# Reading a Mixed Surface: Minibinder Design against a DUF4440 Protein

The surface covered here is mixed. One target helix offers a greasy patch flanked by polar and charged side chains, neighboring strands add aromatic rings, and acidic residues sit toward the edges. The target is a DUF4440 domain-containing protein from a Deltaproteobacteria bacterium, and the binder is a 66-residue minibinder that meets it with two helices. All structures and binding outcomes in this document are computed, not measured in the laboratory.

Target sequence: MHFRDKNLFVCVSAFAIIFSGCASNEPPDQQSELKTIIAKYNNAIVEAYKNQNFEYLTQVATEEELNKIGIIINSYRQSDQIMEAEIRKIDFREVKIDGDKAVVKTSEDWSYRWLNYKTGQEVEPPQDIHYELLYQVIKKDGKWLVDAVEEIKEGNKS

Starting binder sequence: SRRERIARQYEAAVRQYQRSIEEAIRELRAAGASEEEIQRAVRRIRKNYYYALRFLEREWLRAEEE

Here is the predicted structure of the unmutated complex.
């Protein structure tokens, strides 16, 4: 397997700390819009994995991000597996807006289990996962879309 | 086991990658695409599959930490 030979991390700038989960200088309506699209994206992700259908993502993600998720969904399907997910918590740590681009950092708690694609039976019980995530969001035709989601190190630690 | 599941998903993604590269090259050549256009398509496919493979690798590492 090539797991250990791949780049396991994304170099992350240390600039993300100044306003811990507070973006008080950003307009409240734009912050609310970005939080809303990320919440919609995450709900669409749950549905996309459950139904093995990336079409749920077409209104919340760019074609580039949708293609990446589609690859993952297809790898699950070809392995006879379905991921059934539940979002337990999303904390928005940072929202930065620069014109038609935005960066949103979150702390998220998820739970998911694995079902057999053909039988629907649970093959692995619920597993809790914590994520520290960075969302790159772009505005296209007046609409915010998730363009990339990357896992970041917790507090800039590995 | 969870590691076996992730390994199967990883292997499926690798085969999918290989097939996607072959199909893209074949389709673009049939459409008369330049070598530069073909290389751009290959780089985009590789980037997307690197994302998926890196994600599965992190999931594999996470399963070992249980």

Which parts meet at the start? Binder helix 1 places R2 and R5 against the target's acidic E124, with R5 also against Q81 and W114. Farther along, Q9 meets Y76 and W114, and Q16 meets N74. Binder helix 2 sets Y49 and A52 against the target's I71 and F55 against I72, while R62 pairs with the acidic E151. Each variant below is compared with the best design so far, which at first is this starting binder.

## 1. Position 7

What happens when a small side chain on helix 1 gains a hydroxyl, A7->S? The variant ranks about level with the starting binder, which stays the best design so far. Neither the alanine nor the serine holds a lasting contact with the target, which probably explains the tie. Nearby, the binder's Q9 shifts from the target's W114 toward S75, with no visible effect on the ranking.

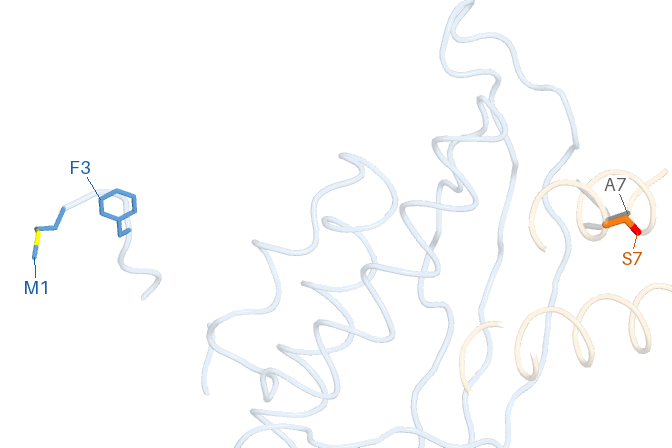
Close-up of A7->S near the target's M1 and F3, with the old side chain gray, the new one orange and the target's residues blue. Throughout, dashed lines are the polar contacts of just the one model drawn; the text counts only contacts that most of the models share.

## 2. Position 52

Does a slightly larger greasy side chain help in the middle of helix 2, as in A52->V? This variant is predicted to stabilize the complex, and it becomes the best design so far. A52 rests against the target's I71 alone; V52 reaches K68, I71 and I72. A likely reason is size: valine covers more of this greasy patch than alanine can.

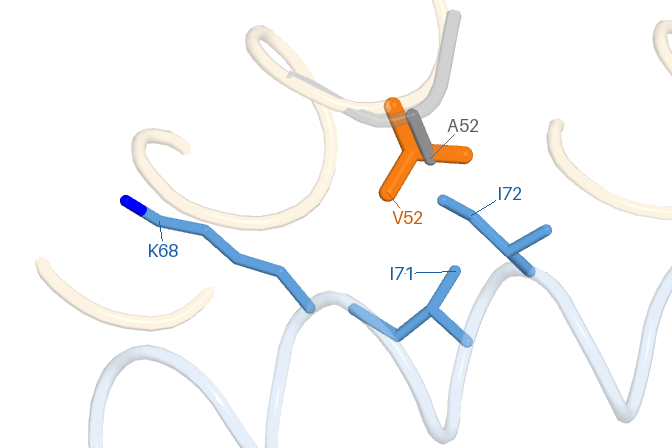
Close-up of A52->V beside the target's K68, I71 and I72.

## 3. Positions 9, 47, 48 and 50

Now four replacements arrive together: Q9->F on helix 1, with K47->R, N48->D and Y50->D on helix 2. Is the sum a gain or a loss? The variant ranks higher and is carried forward as the best design so far.

Q9 touches the target's Y76 and W114 and hydrogen-bonds to Q81. F9 gives up that bond but lies against S75, Y76, S79, Q81 and W114. K47 only grazes E64, and R47 loses even that. N48 rests on K68, whereas D48 makes just light contact with N67, K68 and I71. Position 50 is free of the target before and after. Elsewhere, R5 gains a hydrogen bond to Q81, Q16 gains one to Q78, and R58 settles against K153. The broader contact of F9 is the most visible change, but with four replacements at once, none can claim the credit.

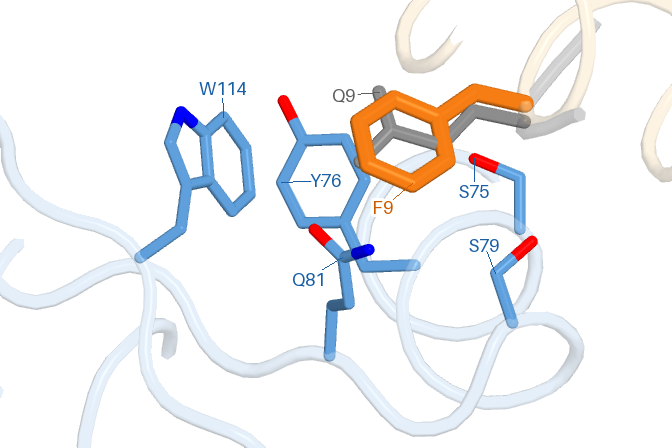
Close-up of Q9->F among the target's S75, Y76, S79, Q81 and W114.

## 4. Positions 9, 58, 59 and 62

Can the binder trade F9->L on helix 1 and R58->I, E59->F and R62->K on helix 2, all at once? This variant is far inferior by the score, so the best design so far stands. The model no longer places the binder reliably, so the new contacts cannot be read.

The old ones can. F9 covers the target's S75, Y76, S79, Q81 and W114. R58 and R62 both pair with the acidic E151, R58 also lying against K153 and R62 against I129 and Y131. E59 hydrogen-bonds to Y131, though it sits near E151, which carries the same negative charge. Replacing R58 with neutral isoleucine removes one partner for E151, which may contribute, but the grouping hides each replacement's share.

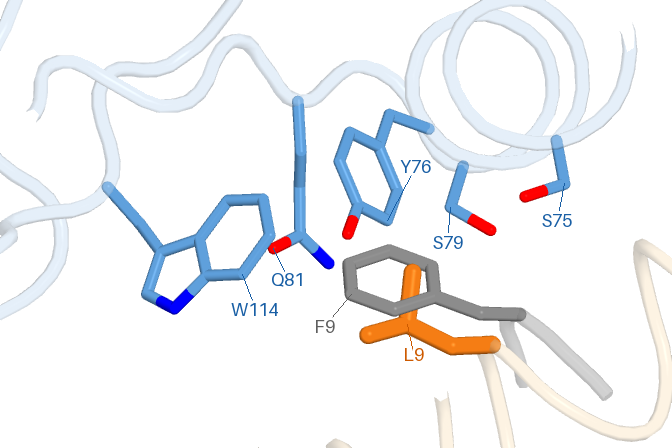
Close-up of F9->L with the target's S75, Y76, S79, Q81 and W114.

## 5. Positions 2, 9, 49 and 59

What if helix 1 takes R2->M and F9->Y while helix 2 takes Y49->Q and E59->D? The variant is predicted to destabilize the complex badly, and it is set aside.

R2 lies against the target's Q127, and M2 moves to E124 without a charge to offer it. Y9 gains a hydrogen bond to Q81 and keeps S75, Y76 and W114, but loses S79. Y49 leans on I71; Q49 finds no lasting partner. E59 gives up its contact and hydrogen bond with Y131, and D59 rests on I129 instead. Other hydrogen bonds rearrange: A13's backbone gains one to S75, R15 gains one to Q78, and Q16 exchanges Q78 for the backbone of I71, while R5 loses Q81 and Y51 loses the backbone of V149. Losing the aromatic ring against I71 is one plausible cost, though no single replacement can be blamed.

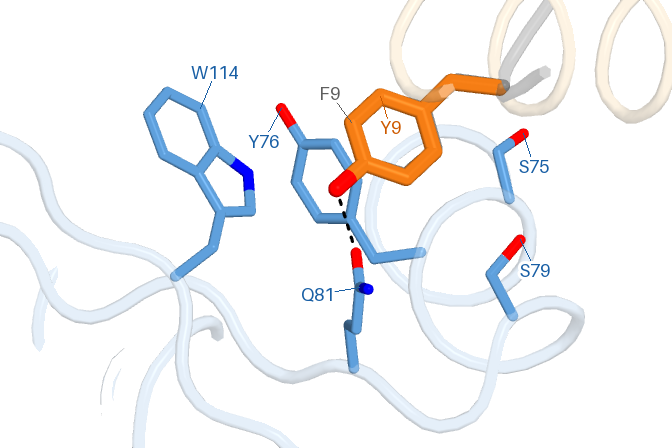
Close-up of F9->Y with the target's S75, Y76, S79, Q81 and W114.

## 6. Positions 5, 9, 48 and 66

How does the design take R5->N and F9->L on helix 1, D48->E on helix 2, and E66->H in the end loop? This variant ranks lower, and the best design so far is unchanged.

R5 pairs with the target's acidic E124, lies against Q81 and W114, and hydrogen-bonds to Q81. N5 keeps only the bond to Q81. L9 still meets Y76 and W114 but drops S75, S79 and Q81. E48 does gain contact and a hydrogen bond with N67, and position 66 has no lasting contact either way. R2, I6 and E59 pick up new contacts with P125's backbone, W114 and Y112, while R58 leaves K153. Neutral asparagine cannot replace arginine's charge opposite E124, a possible part of the loss, but the four replacements are not separated.

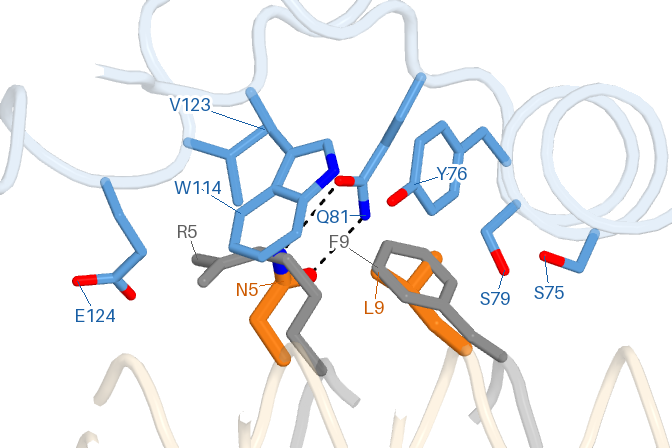
Close-up of R5->N and F9->L with the target's S75, Y76, S79, Q81, W114, V123 and E124.

## 7. Position 5

Is it arginine itself that matters here, or would another positive side chain serve, as in R5->K? The variant scores on a par with the best design so far, which stays in place. K5 keeps its pairing with the target's E124 and its contact with Q81 and W114, losing the hydrogen bond to Q81. The retained positive charge probably accounts for the tie. The binder's E59 also loses its hydrogen bond to Y131.

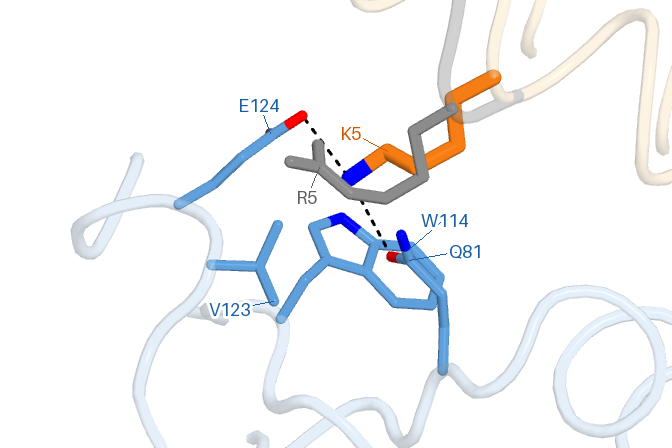
Close-up of R5->K with the target's Q81, W114, V123 and E124.

## 8. Position 58

And if a positive charge on helix 2 gives way to a greasy side chain, R58->L? This variant is expected to reduce affinity, and it is not kept. R58 pairs with the target's E151 and rests on K153; L58 only brushes the two. Leucine has no charge to answer E151, the likely reason for the drop, and this time the replacement stands alone.

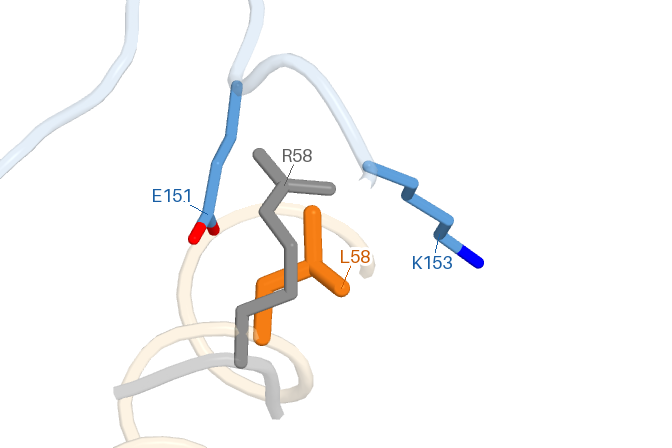
Close-up of R58->L near the target's E151 and K153.

## 9. Position 56

Does helix 2 have room for an aromatic ring where a leucine sits, L56->F? The variant is superior by the score and becomes the best design so far. L56 makes only slight contact with the target's S75 and Y76, whereas F56 lies firmly against both and adds I72. The larger, aromatic side chain likely fills this spot better. Meanwhile Q16 moves its hydrogen bond from Q78 to S75, and R58 leaves K153.

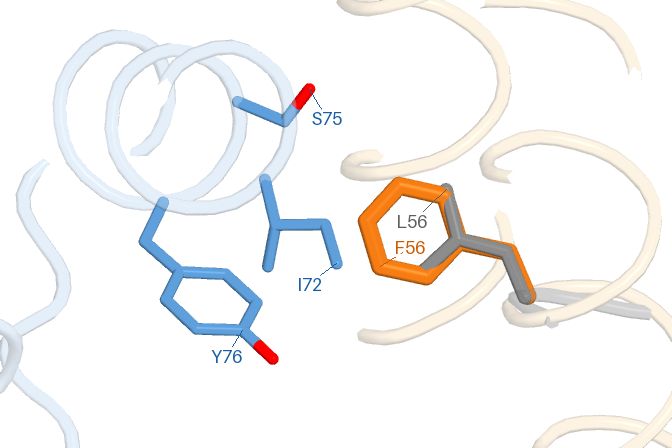
Close-up of L56->F with the target's I72, S75 and Y76, the old binder laid onto the new pose.

## 10. Position 46

What does swapping one positive side chain for another on helix 2 do, R46->K? Very little: the variant ranks about the same, and the best design so far remains. Neither side chain holds the target, and the charge is unchanged. Q16 loses its hydrogen bond to the target's S75 without a clear penalty.

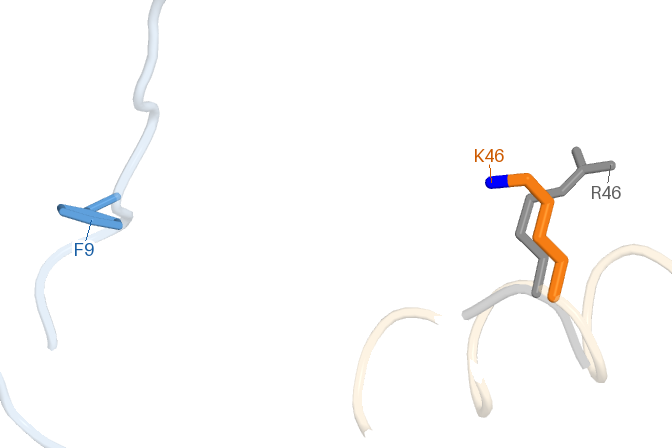
Close-up of R46->K near the target's F9.

## 11. Position 7

Can position 7 on helix 1 use more bulk, A7->V? The variant is neither clearly superior nor clearly inferior by the score, so nothing is carried forward. A7 just grazes the target's M1, and V7 does not hold even that. With so little contact to lose, a tie is unsurprising.

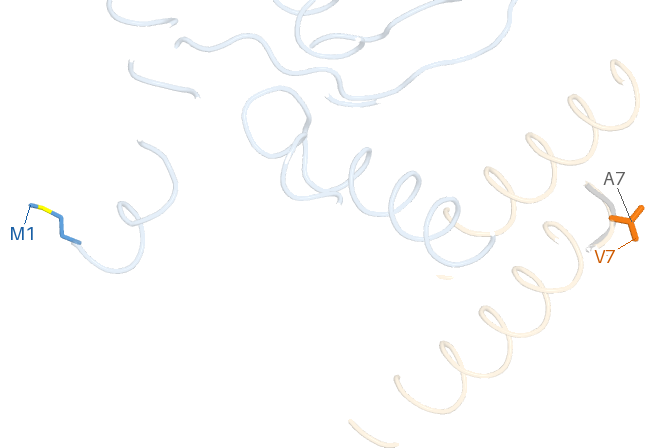
Close-up of A7->V near the target's M1.

## 12. Position 39

Does an added negative charge on helix 2 matter in Q39->E? The predicted stability is essentially unchanged, and the best design so far stays. Neither side chain has a lasting contact with the target, so the new charge probably has little to act on.

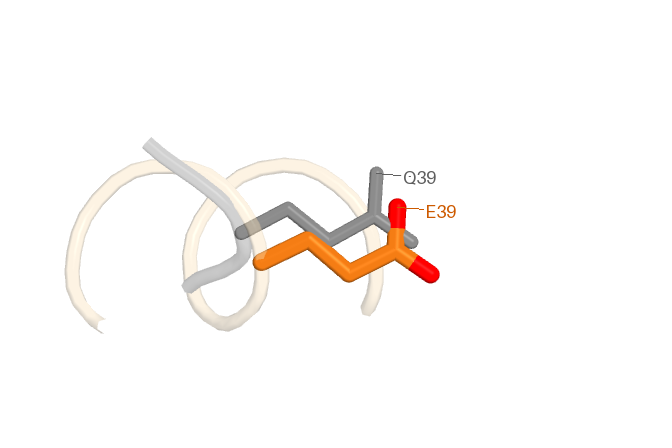
Close-up of Q39->E, with no target residue close enough to be drawn.

## 13. Position 61

What of a greasy side chain turned acidic on helix 2, L61->E? This variant ranks alongside the best design so far, which is retained. Position 61 has no lasting target contact before or after. Yet R58 loses its pairing with the target's E151 in this model, and the contacts do not explain why that costs nothing here.

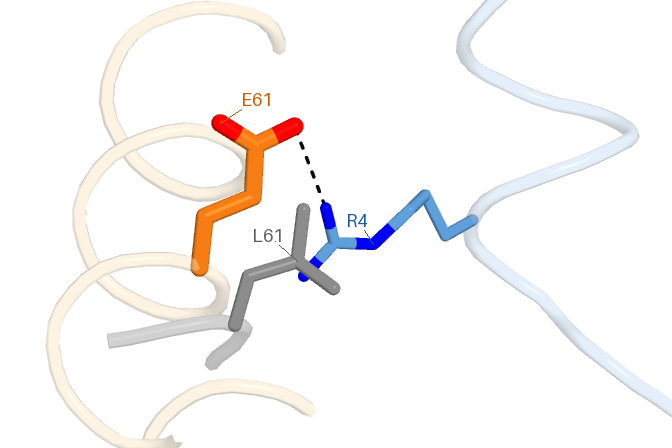
Close-up of L61->E near the target's R4.

## 14. Position 38

Would trimming a greasy side chain on helix 2, I38->V, be felt at the interface? Affinity is expected to stay about the same, and the replacement is not adopted. Neither residue holds the target. Q16 again loses its hydrogen bond to the target's S75, with no clear effect on the ranking.

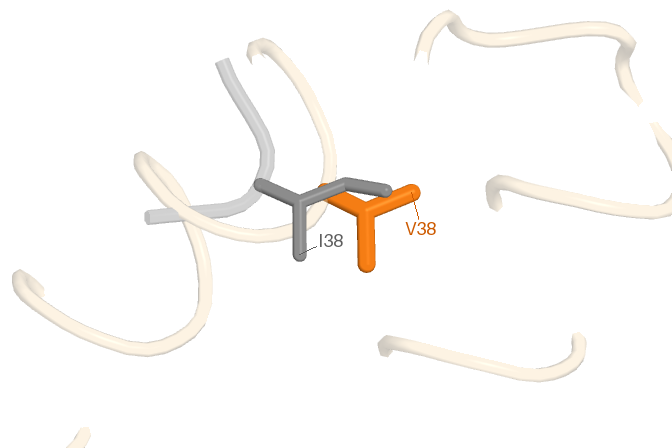
Close-up of I38->V, with no target residue close enough to be drawn.

## 15. Position 9

What if the phenylalanine on helix 1 returns to the original glutamine, F9->Q? The variant comes out about even, and the best design so far keeps F9. Q9 retains the target's Y76 and W114 and regains a hydrogen bond to Q81, while contact with S75 and S79 goes. R5 loses its bond to Q81, A12 leaves Q78, and F56 leaves I72. Polar bonding may offset the lost aromatic contact.

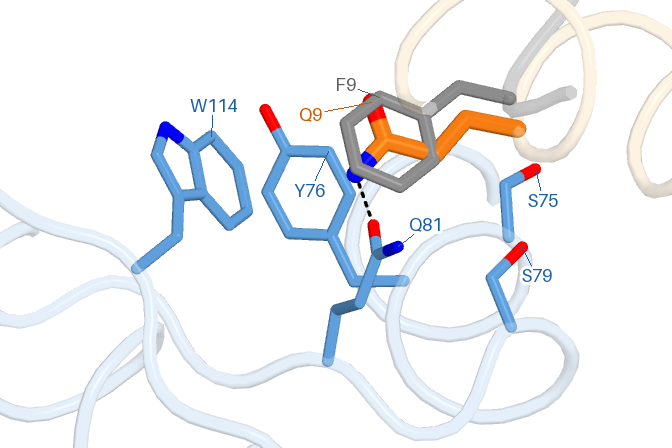
Close-up of F9->Q with the target's S75, Y76, S79, Q81 and W114.

## 16. Position 50

Is the negative charge at position 50 on helix 2 needed, or will D50->S do? The ranking barely moves, and the best design so far holds. Neither side chain keeps a contact with the target, which fits the lack of effect.

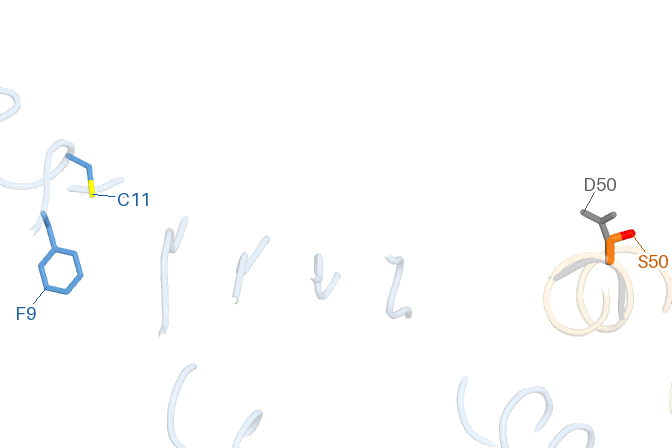
Close-up of D50->S near the target's F9 and C11.

## 17. Position 55

Does adding a hydroxyl to an aromatic ring on helix 2 change matters, F55->Y? The variant is predicted to be about as stable as the best design so far, which is kept. F55 rests on the target's I72; Y55 keeps that contact and adds H2 and F3. Why the extra contacts bring no gain is not clear from the model.

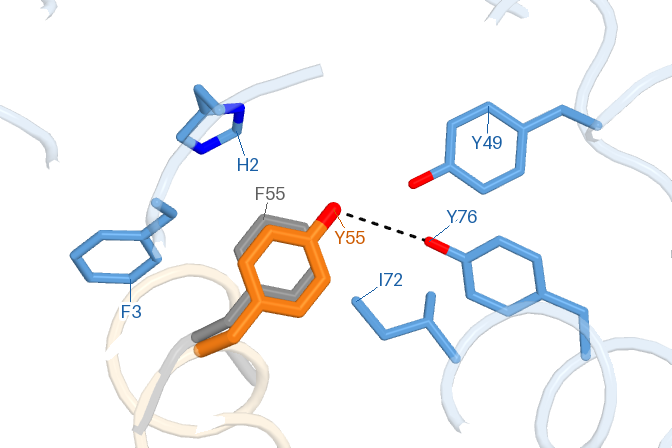
Close-up of F55->Y with the target's H2, F3, Y49, I72 and Y76.

## The overall best design

The best design overall is the one that takes in L56->F, on top of A52->V and the group Q9->F, K47->R, N48->D and Y50->D. It ranks far higher than the starting binder.

Final binder sequence: SRRERIARFYEAAVRQYQRSIEEAIRELRAAGASEEEIQRAVRRIRRDYDYVLRFFEREWLRAEEE

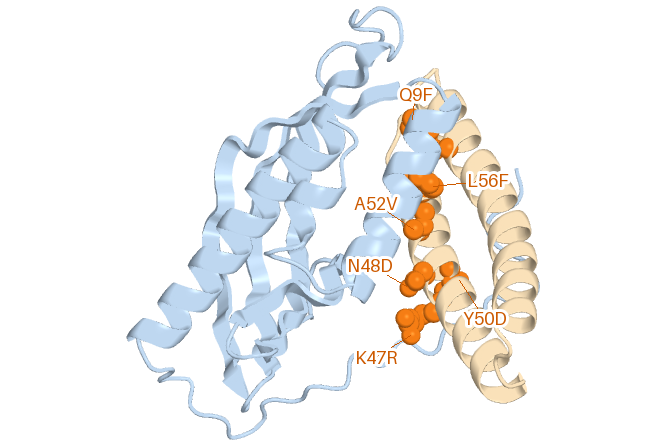
The whole final complex, with the target pale blue, the binder pale orange and the side chains that differ from the start shown as orange spheres.

## What this target wants from a binder

The clearest predicted preference is for greasy bulk on helix 2, facing the target's I71, I72 and Y76. Valine at 52 and phenylalanine at 56 each rank higher when tested alone. Position 55 accepts phenylalanine or tyrosine about equally. Y49 also covers I71, but its only replacement comes in a losing group, so keeping an aromatic there is a cautious choice.

The second preference is for positive charge facing the target's acids. At position 5, opposite E124, arginine and lysine rank alike, while neutral asparagine appears only in a losing group. At position 58, near E151, leucine alone ranks lower. The modelled pairing is not a perfect guide, since L61->E loses it without penalty. R2 and R62 also sit near acids, but they are changed only within groups.

Position 9 calls for care. Phenylalanine and glutamine rank alike in the later design, while leucine and tyrosine appear only in losing groups. The gain that arrives with F9, R47, D48 and D50 therefore belongs to the group, and D50 can become serine without a clear change.

Positions 7, 38, 39, 46 and 61 tolerate the replacements tried, so they offer freedom rather than gains. Overall, the predictions favor filling the greasy patch and keeping positive charge near E124 and E151. They advise against a greasy side chain at 58, and they suggest caution about changing several contact residues at once.